Biochemist: The target is glutamine-dependent NAD(+) synthetase from Eumetazoa, possibly a single domain of it.

Target sequence: MGRKVTLATCSLNQWALDFNGNLSRILKSIEIAKKEGAKYRLGPELEICGYGCADHFYESDTLLHCFQVLKSLLESPLTQDIICDVGMPIMHHNVRYNCRVIFLNKKILLIRPKMLLANHGNNREFRWFSPWSQPRSVSL

Starting minibinder sequence: GRKVKVVFESGKDDPDEVDEEDLIAFAKILRLMGLDVELKGNRIYVYDEGDPEQAEKVVRTIAESVFDLRVDYIYPLEELN

Predicted starting complex, target first:
């Protein structure tokens, strides 16, 4: 009798700066992943704020709202007992990174900045984000 | 049980440059998902008695999507089916 391990990947119709709507869609995707028996829910890049924020990534309110959504996710009982991987911008030593935040049962396990930004003839990620040049992982 | 040996390579230009802290974090995440995992050097051994093809897909997806690692996947000789 073998053990099955399930990973859920998801696509969400996130809207730039629609933090309440984005939060609701993330929570729903996590609830569905749990119902299907997933042990890890892998979310889209920057799902908390929406990928298309453009120059709004420079705004401090954008970062603050992302952290408020993260706090709501951490505190929600819906996110317990499944590893959650969510995308958001994070400022570290005055540099903005495109990050994954990985948490389980209200505890952040890892914050992982994107190492390889989009580079197929489109430089838009480099406009707002830097590739990580420090140690590959940072504990908070 | 079955053994799945996984060998990693950085997403950087130097394929032998794998950060030990990344491997430790990756192994921890796999264990939290319920996989029986052992880290030895640059290699992660996954002991799967159920569906090794699914285990490989899960391991490869997280390695590549979360850790920017390339997976060199080796099946050891084991009883299958």
């Amino acid at each position: 009798m073998g053990r099955k391990v399930t990973l859920a990947t998801c696509s969400l119709n996130q809207w730039a700066l629609d933090f309440n709507g984005n939060l609701s869609r993330i929570l729903k995707s996590i609830e569905i992943a749990k119902k299907e028996g997933a042990k890890y829910r892998l979310g889209p890049e920057l799902e908390i704020c929406g990928y298309g924020c453009a120059d709004h990534f420079y705004e401090s309110d954008t970062l603050l709202h992302c952290f408020q959504v993260l706090k709501s996710l951490l505190e929600s009982p819906l996110t317990q007992d499944i590893i959650c991987d969510v995308g958001m911008p994070i400022m570290h030593h005055n540099v903005r990174y495109n990050c994954r935040v990985i948490f389980l049962n209200k505890k952040i396990l890892l914050i992982r900045p994107k190492m390889l930004l989009a580079n197929h003839g489109n430089n838009r990620e480099f406009r707002w984000f830097s590739p990580w040049s420090q140690p590959r992982s940072v504990s908070l | 049980g079955r053994k799945v040996k996984v060998v990693f390579e950085s997403g950087k230009d130097d394929p032998d440059e794998v950060d030990e802290e990344d491997l430790i974090a990756f192994a921890k995440i796999l264990r939290l998902m319920g996989l029986d995992v052992e880290l030895k050097g640059n290699r992660i051994y996954v002991y799967d008695e159920g569906d090794p093809e699914q285990a490989e897909k899960v391991v490869r997806t997280i390695a590549e999507s979360v850790f920017d690692l390339r997976v060199d996947y080796i099946y050891p000789l084991e009883e299958l089916n």

Structural biologist: Every structure here is predicted, and each verdict on binding is computed from the modelled interface rather than measured.

Biochemist: What happens with E17D+K28N in the binder?

Structural biologist: Predicted binding is essentially unchanged, so the starting design remains our reference, the best so far. Loop position 17 keeps its charge on a shorter side chain, while position 28 in helix 1 becomes neutral. Neither holds a consistent contact with the target before or after.

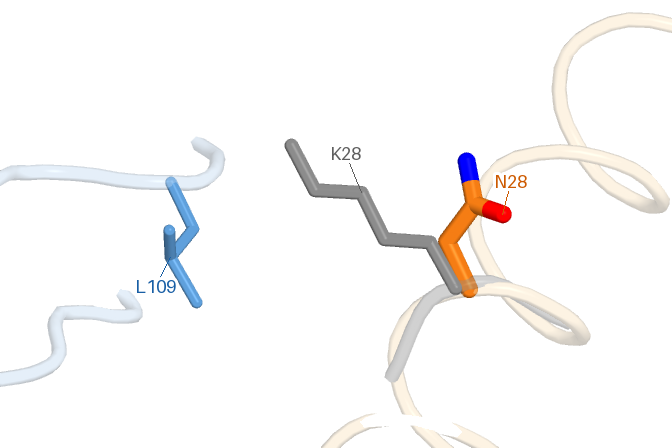
K28N is shown near target L109, with the old side chain gray, the new one orange and the target blue. Here and below, any dashes link polar atoms that lie close in one sampled model; some don't hold up in repeat predictions, and the text doesn't count them.

Biochemist: How about A25M+V66F?

Structural biologist: The calculation strongly disfavors it. In the reference, A25 in helix 1 just grazes target L110, while V66 in helix 2 rests against target R100 and makes a backbone hydrogen bond to R112. The variant cannot be placed reliably on the target. Both replacements add bulk, so crowding is plausible at either site.

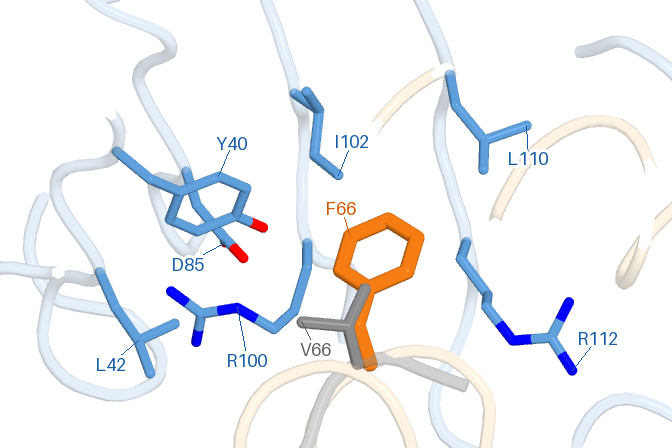
V66F is shown with target residues including D85, R100, I102 and R112.

Biochemist: And Q54F+D68L?

Structural biologist: Predicted binding is much weaker. Q54 in helix 2 originally brushes target V5 and T6, and the loop residue D68 lies against target M115. With both made hydrophobic, no dependable binding arrangement emerges, so there are no new contacts to explain the loss.

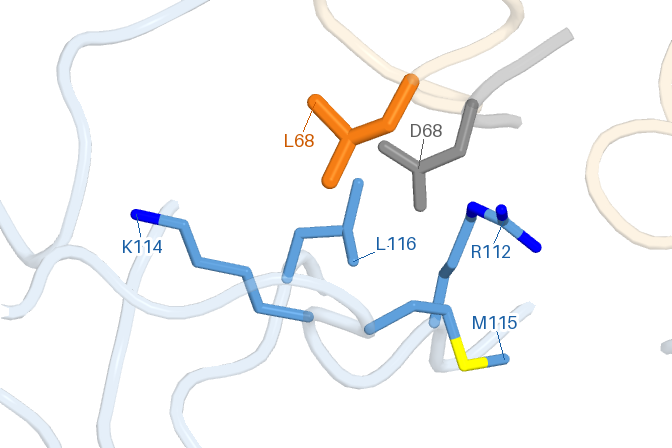
D68L is shown beside target R112, K114, M115 and L116.

Biochemist: What does D19L+V58L do?

Structural biologist: It weakens predicted binding. Loop residue 19 goes from skimming target R136 to leaning on it, and residue 58 in helix 2 adds target T6 to its contacts with V5 and L7. Those gains don't explain the result. Removing a negative charge near an arginine may cost something, or leucine may fit less well than valine.

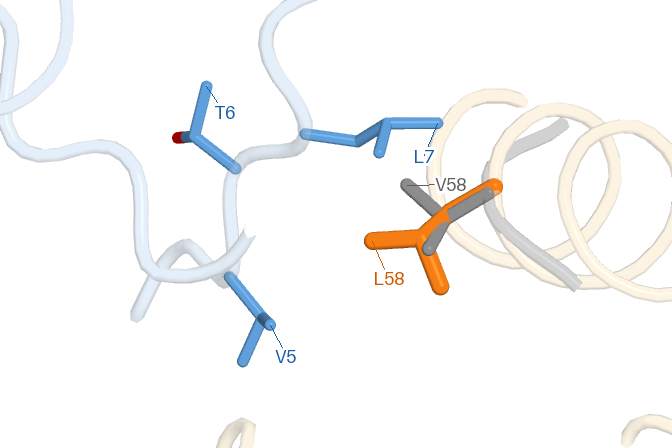
V58L is shown with target V5, T6 and L7.

Biochemist: How does D22W+G34Q compare?

Structural biologist: It is disfavored by the calculation. D22 in helix 1 forms salt bridges with target R112 and R136. Tryptophan trades them for packing against target L110, R112 and M115, and binder A25 settles against L110 too. Loop residue 34 stays marginal, grazing target R3 and now K39. I infer that the extra packing cannot repay the lost charge pairing, though G34Q may contribute.

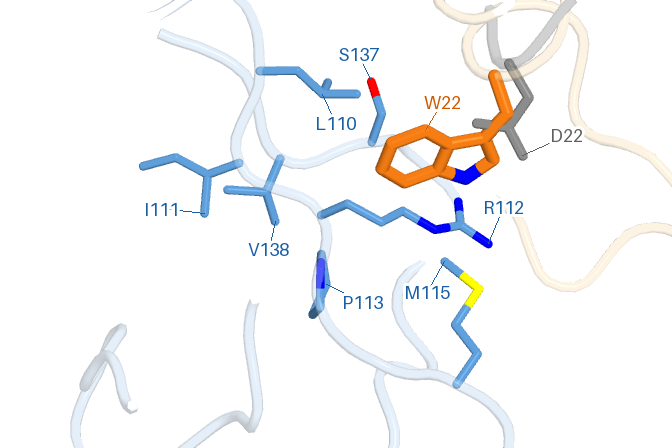
D22W is shown with target residues including L110, R112 and M115.

Biochemist: What about M33F+V58L?

Structural biologist: Predicted binding falls sharply, and the binder's placement becomes uncertain. In the reference, M33 in helix 1 fits against target V5, K39 and Y40, and V58 meets target V5 and L7. The earlier variant containing V58L loses less, which casts suspicion on swapping flexible methionine for a rigid ring, without isolating it.

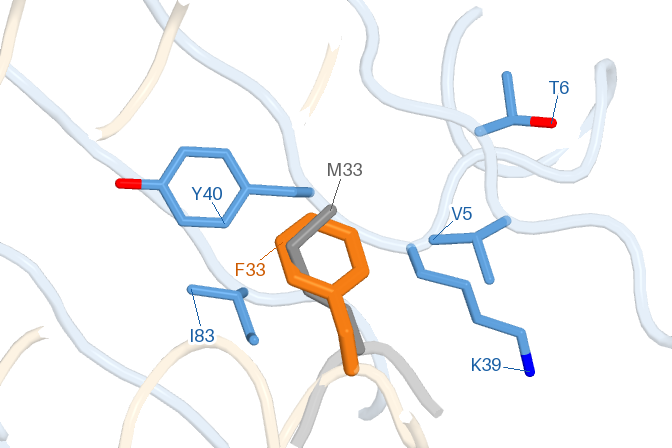
M33F is shown with target residues including V5, K39 and Y40.

Biochemist: And I29F+D68H?

Structural biologist: That pair is heavily disfavored by the calculation. I29 in helix 1 normally nestles against target Y40 and I102, and D68 against target M115. The variant yields no trustworthy complex. Phenylalanine might overfill that hydrophobic patch, or the loop might miss its acidic side chain.

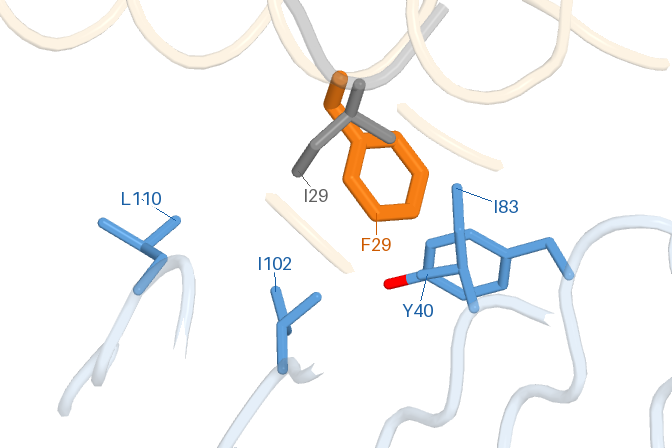
I29F is shown near target Y40, I83, I102 and L110, with the variant overlaid on the reference pose.

Biochemist: What comes of G34Y+F67Q?

Structural biologist: Much weaker predicted binding, with no well-defined placement. F67 in helix 2 lies against target L110 and R112 and makes a backbone hydrogen bond to the latter. An aromatic ring can cover both leucine and arginine's hydrocarbon stem, which glutamine probably does poorly. Replacing G34, at the fringe near target R3, could also strain the binder's loop.

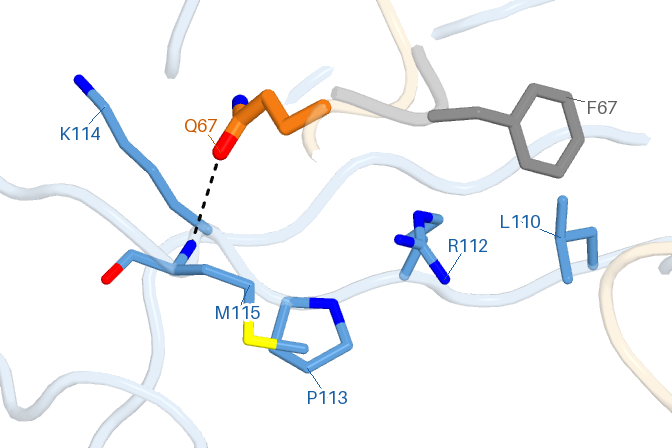
F67Q is shown with target residues including L110 and R112.

Biochemist: Suppose the replacements are M33E+F67Y?

Structural biologist: The calculation disfavors them by a wide margin and offers no reliable bound structure. Glutamate puts a charge where methionine meets target V5, K39 and Y40, and tyrosine adds a hydroxyl to the ring beside target L110 and R112. Burying either polar group without a partner could be costly.

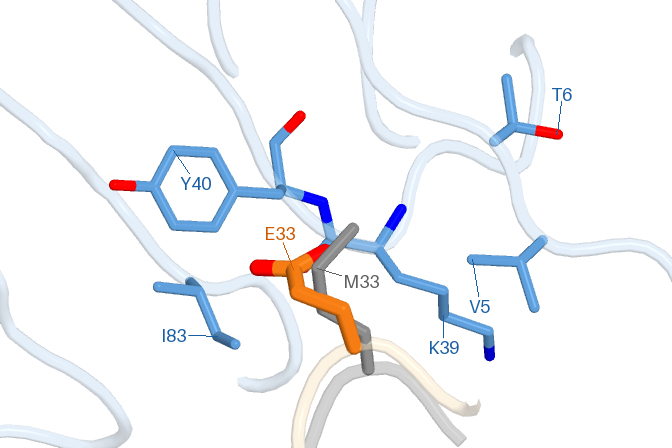
M33E is shown near target V5, K39 and Y40, with the variant superimposed on the reference pose.

Biochemist: How does I62K+D68S fare?

Structural biologist: Predicted binding is far weaker. I62 in helix 2 sits against target L7 and Y40, a largely nonpolar setting that probably suits lysine badly. Serine also shortens and neutralizes the side chain next to target M115. The modelled complex is too uncertain to tell these effects apart.

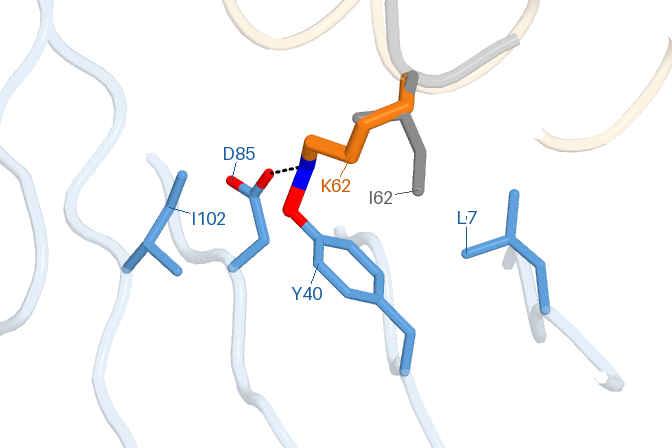
I62K is shown with target L7, Y40, D85 and I102.

Biochemist: What about V66T+D68E?

Structural biologist: Predicted binding is stronger, and this variant becomes the reference. T66 keeps valine's contact with target R100 and the backbone hydrogen bond to R112, adding packing against I102 and a hydrogen bond to D85. Threonine offers much the same branched shape, but with a hydroxyl.

Where D68 meets only target M115, the longer E68 lies along R112, K114, M115 and L116, forming a salt bridge with R112 and hydrogen bonds to the backbone of M115 and L116. Binder D22, A25 and S65 also gain packing against target R112, L110 and L42, respectively. Both replacements look useful, but neither can take the credit alone.

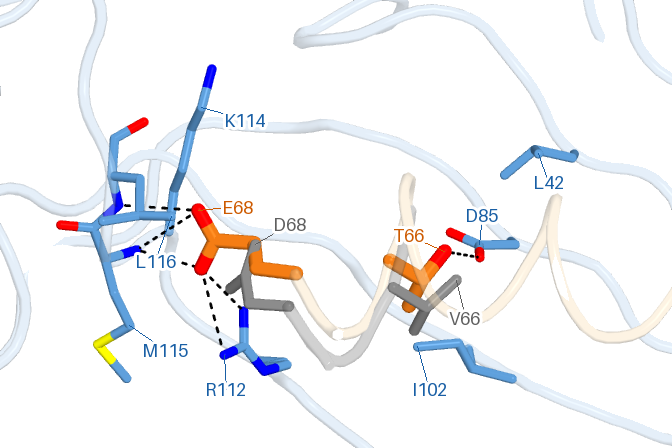
V66T+D68E is shown with target residues including D85, I102, R112, M115 and L116.

Biochemist: From that reference, what does D19N+T66N do?

Structural biologist: It greatly weakens predicted binding. In this reference D19 forms a salt bridge with target R136, which neutral N19 hardly reaches. N66 still hydrogen bonds to target D85 and adds a bond to Y40, but leaves I102, which binder I29 now contacts. Binder D22 and E68 lose packing against target R112, and E68 loses its salt bridge there. An extra hydrogen bond apparently cannot offset the lost charge pairs and altered fit.

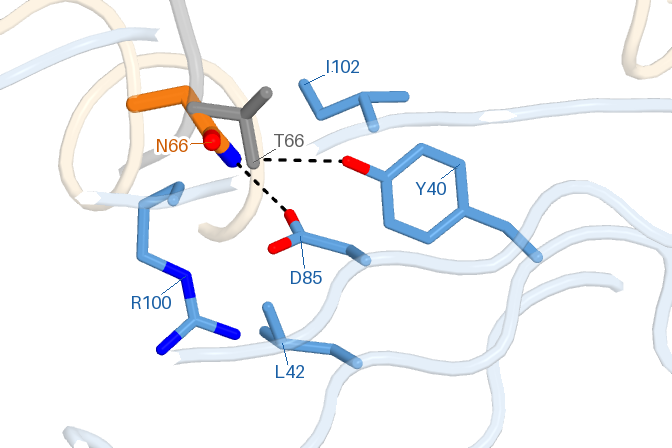
T66N is shown with target residues including Y40, D85, R100 and I102.

Biochemist: And L35F+E49Y?

Structural biologist: The calculation has no clear preference, so the reference stays. Loop residue 35 gives up its contact with target V5, and binder L32 loses target L109. Position 49 in strand 3 has no lasting contact either way. The lost contacts seem dispensable, at least in this combination.

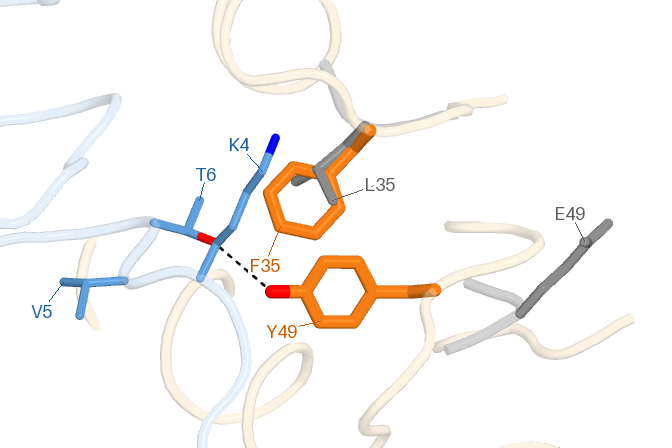
L35F+E49Y is shown with target K4, V5 and T6.

Biochemist: What happens with L32F+T66D?

Structural biologist: It is strongly disfavored by the calculation. D66 gains a salt bridge with target R100, but puts a negative charge beside D85 and loses threonine's hydrogen bonds to D85 and R112. In helix 1, F32 keeps target L104 and exchanges L109 for K39 and I83. Binder I29 and M33 gain packing, while S65 and F67 lose theirs against target L42 and R112, respectively. Charge repulsion is a likely cause, though the larger residue at 32 may share the blame.

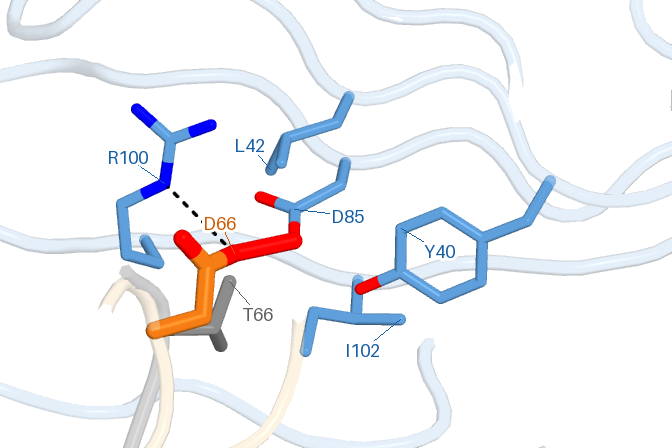
T66D is shown with target residues including D85 and R100.

Biochemist: How about D36E+E49V?

Structural biologist: This variant is favored by the calculation and becomes the reference. Neither position, in strands 2 and 3, previously holds a target contact. Now E36 brushes target R3, and V49 brushes target G2 and R3. Binder D48 and G50 gain backbone-to-backbone hydrogen bonds with R3, while A25 and M33 lose packing against target L110 and V5, respectively. The benefit may be indirect: valine suits strands and could help position the neighboring backbone, although its effect isn't separated from that of D36E.

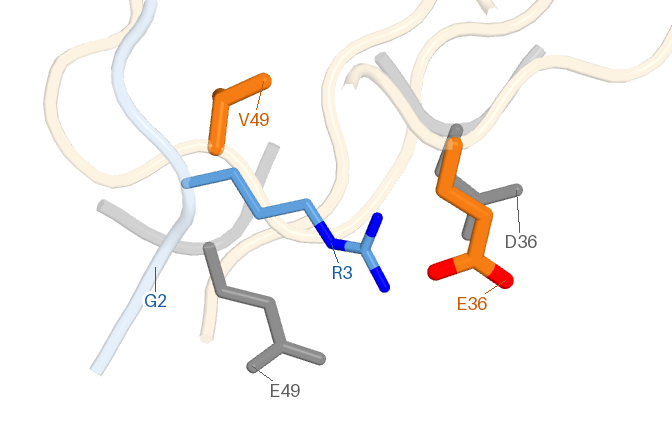
D36E+E49V is shown with target G2 and R3.

Biochemist: And M33K+L35Q?

Structural biologist: Predicted binding is much weaker, so neither replacement is kept. In the reference, M33 rests against target Y40 and L35 against target V5, whereas the variant has no credible placement. Making both side chains polar probably spoils this hydrophobic patch. Since losing the contact at 35 is tolerated in L35F+E49Y, I suspect the lysine more, but cannot isolate it.

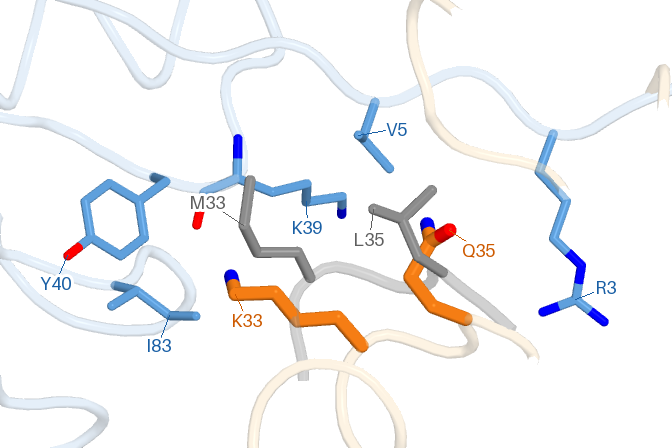
M33K+L35Q is shown near target V5, K39 and Y40, with the variant overlaid on the reference pose.

Biochemist: Which design comes out best overall?

Structural biologist: The one carrying D36E+E49V+V66T+D68E. Its predicted binding is far stronger than the starting design's, and its interface is modelled with confidence.

Its sequence: GRKVKVVFESGKDDPDEVDEEDLIAFAKILRLMGLEVELKGNRIYVYDVGDPEQAEKVVRTIAESTFELRVDYIYPLEELN

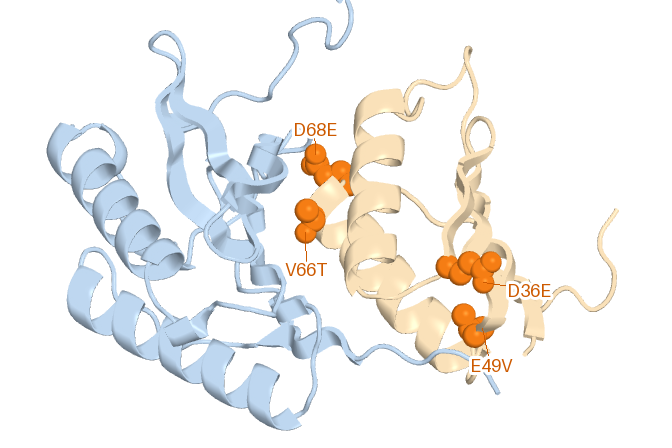
The whole final complex is shown with the target pale blue, the binder pale orange and the side chains of D36E+E49V+V66T+D68E as orange spheres.

Biochemist: So what does this target want from a binder?

Structural biologist: The predictions favor a hydrophobic face on the binder's helices: I29 and M33 against target Y40, V58 and I62 against target L7, and aromatic F67 against target L110 and R112. Beside it, they favor a small, branched, neutral hydrogen bonder, T66, facing target D85. Acidic side chains at binder positions 19, 22 and 68 pair with the target's R112 and R136, and glutamate at 68 also reaches the target backbone. At the edge, the backbone of binder D48 and G50 engages target R3.

The predictions disfavor variants that put bulky rings at binder positions 29, 33 or 66, charges at 33 or 62, asparagine or aspartate at 66, or more polar groups at 67, as well as those that remove the arginine-facing acids. Because the replacements come in pairs, each single-position preference is an inference. Across them, the calculation appears to reward matching shape and charge more than simply adding contacts.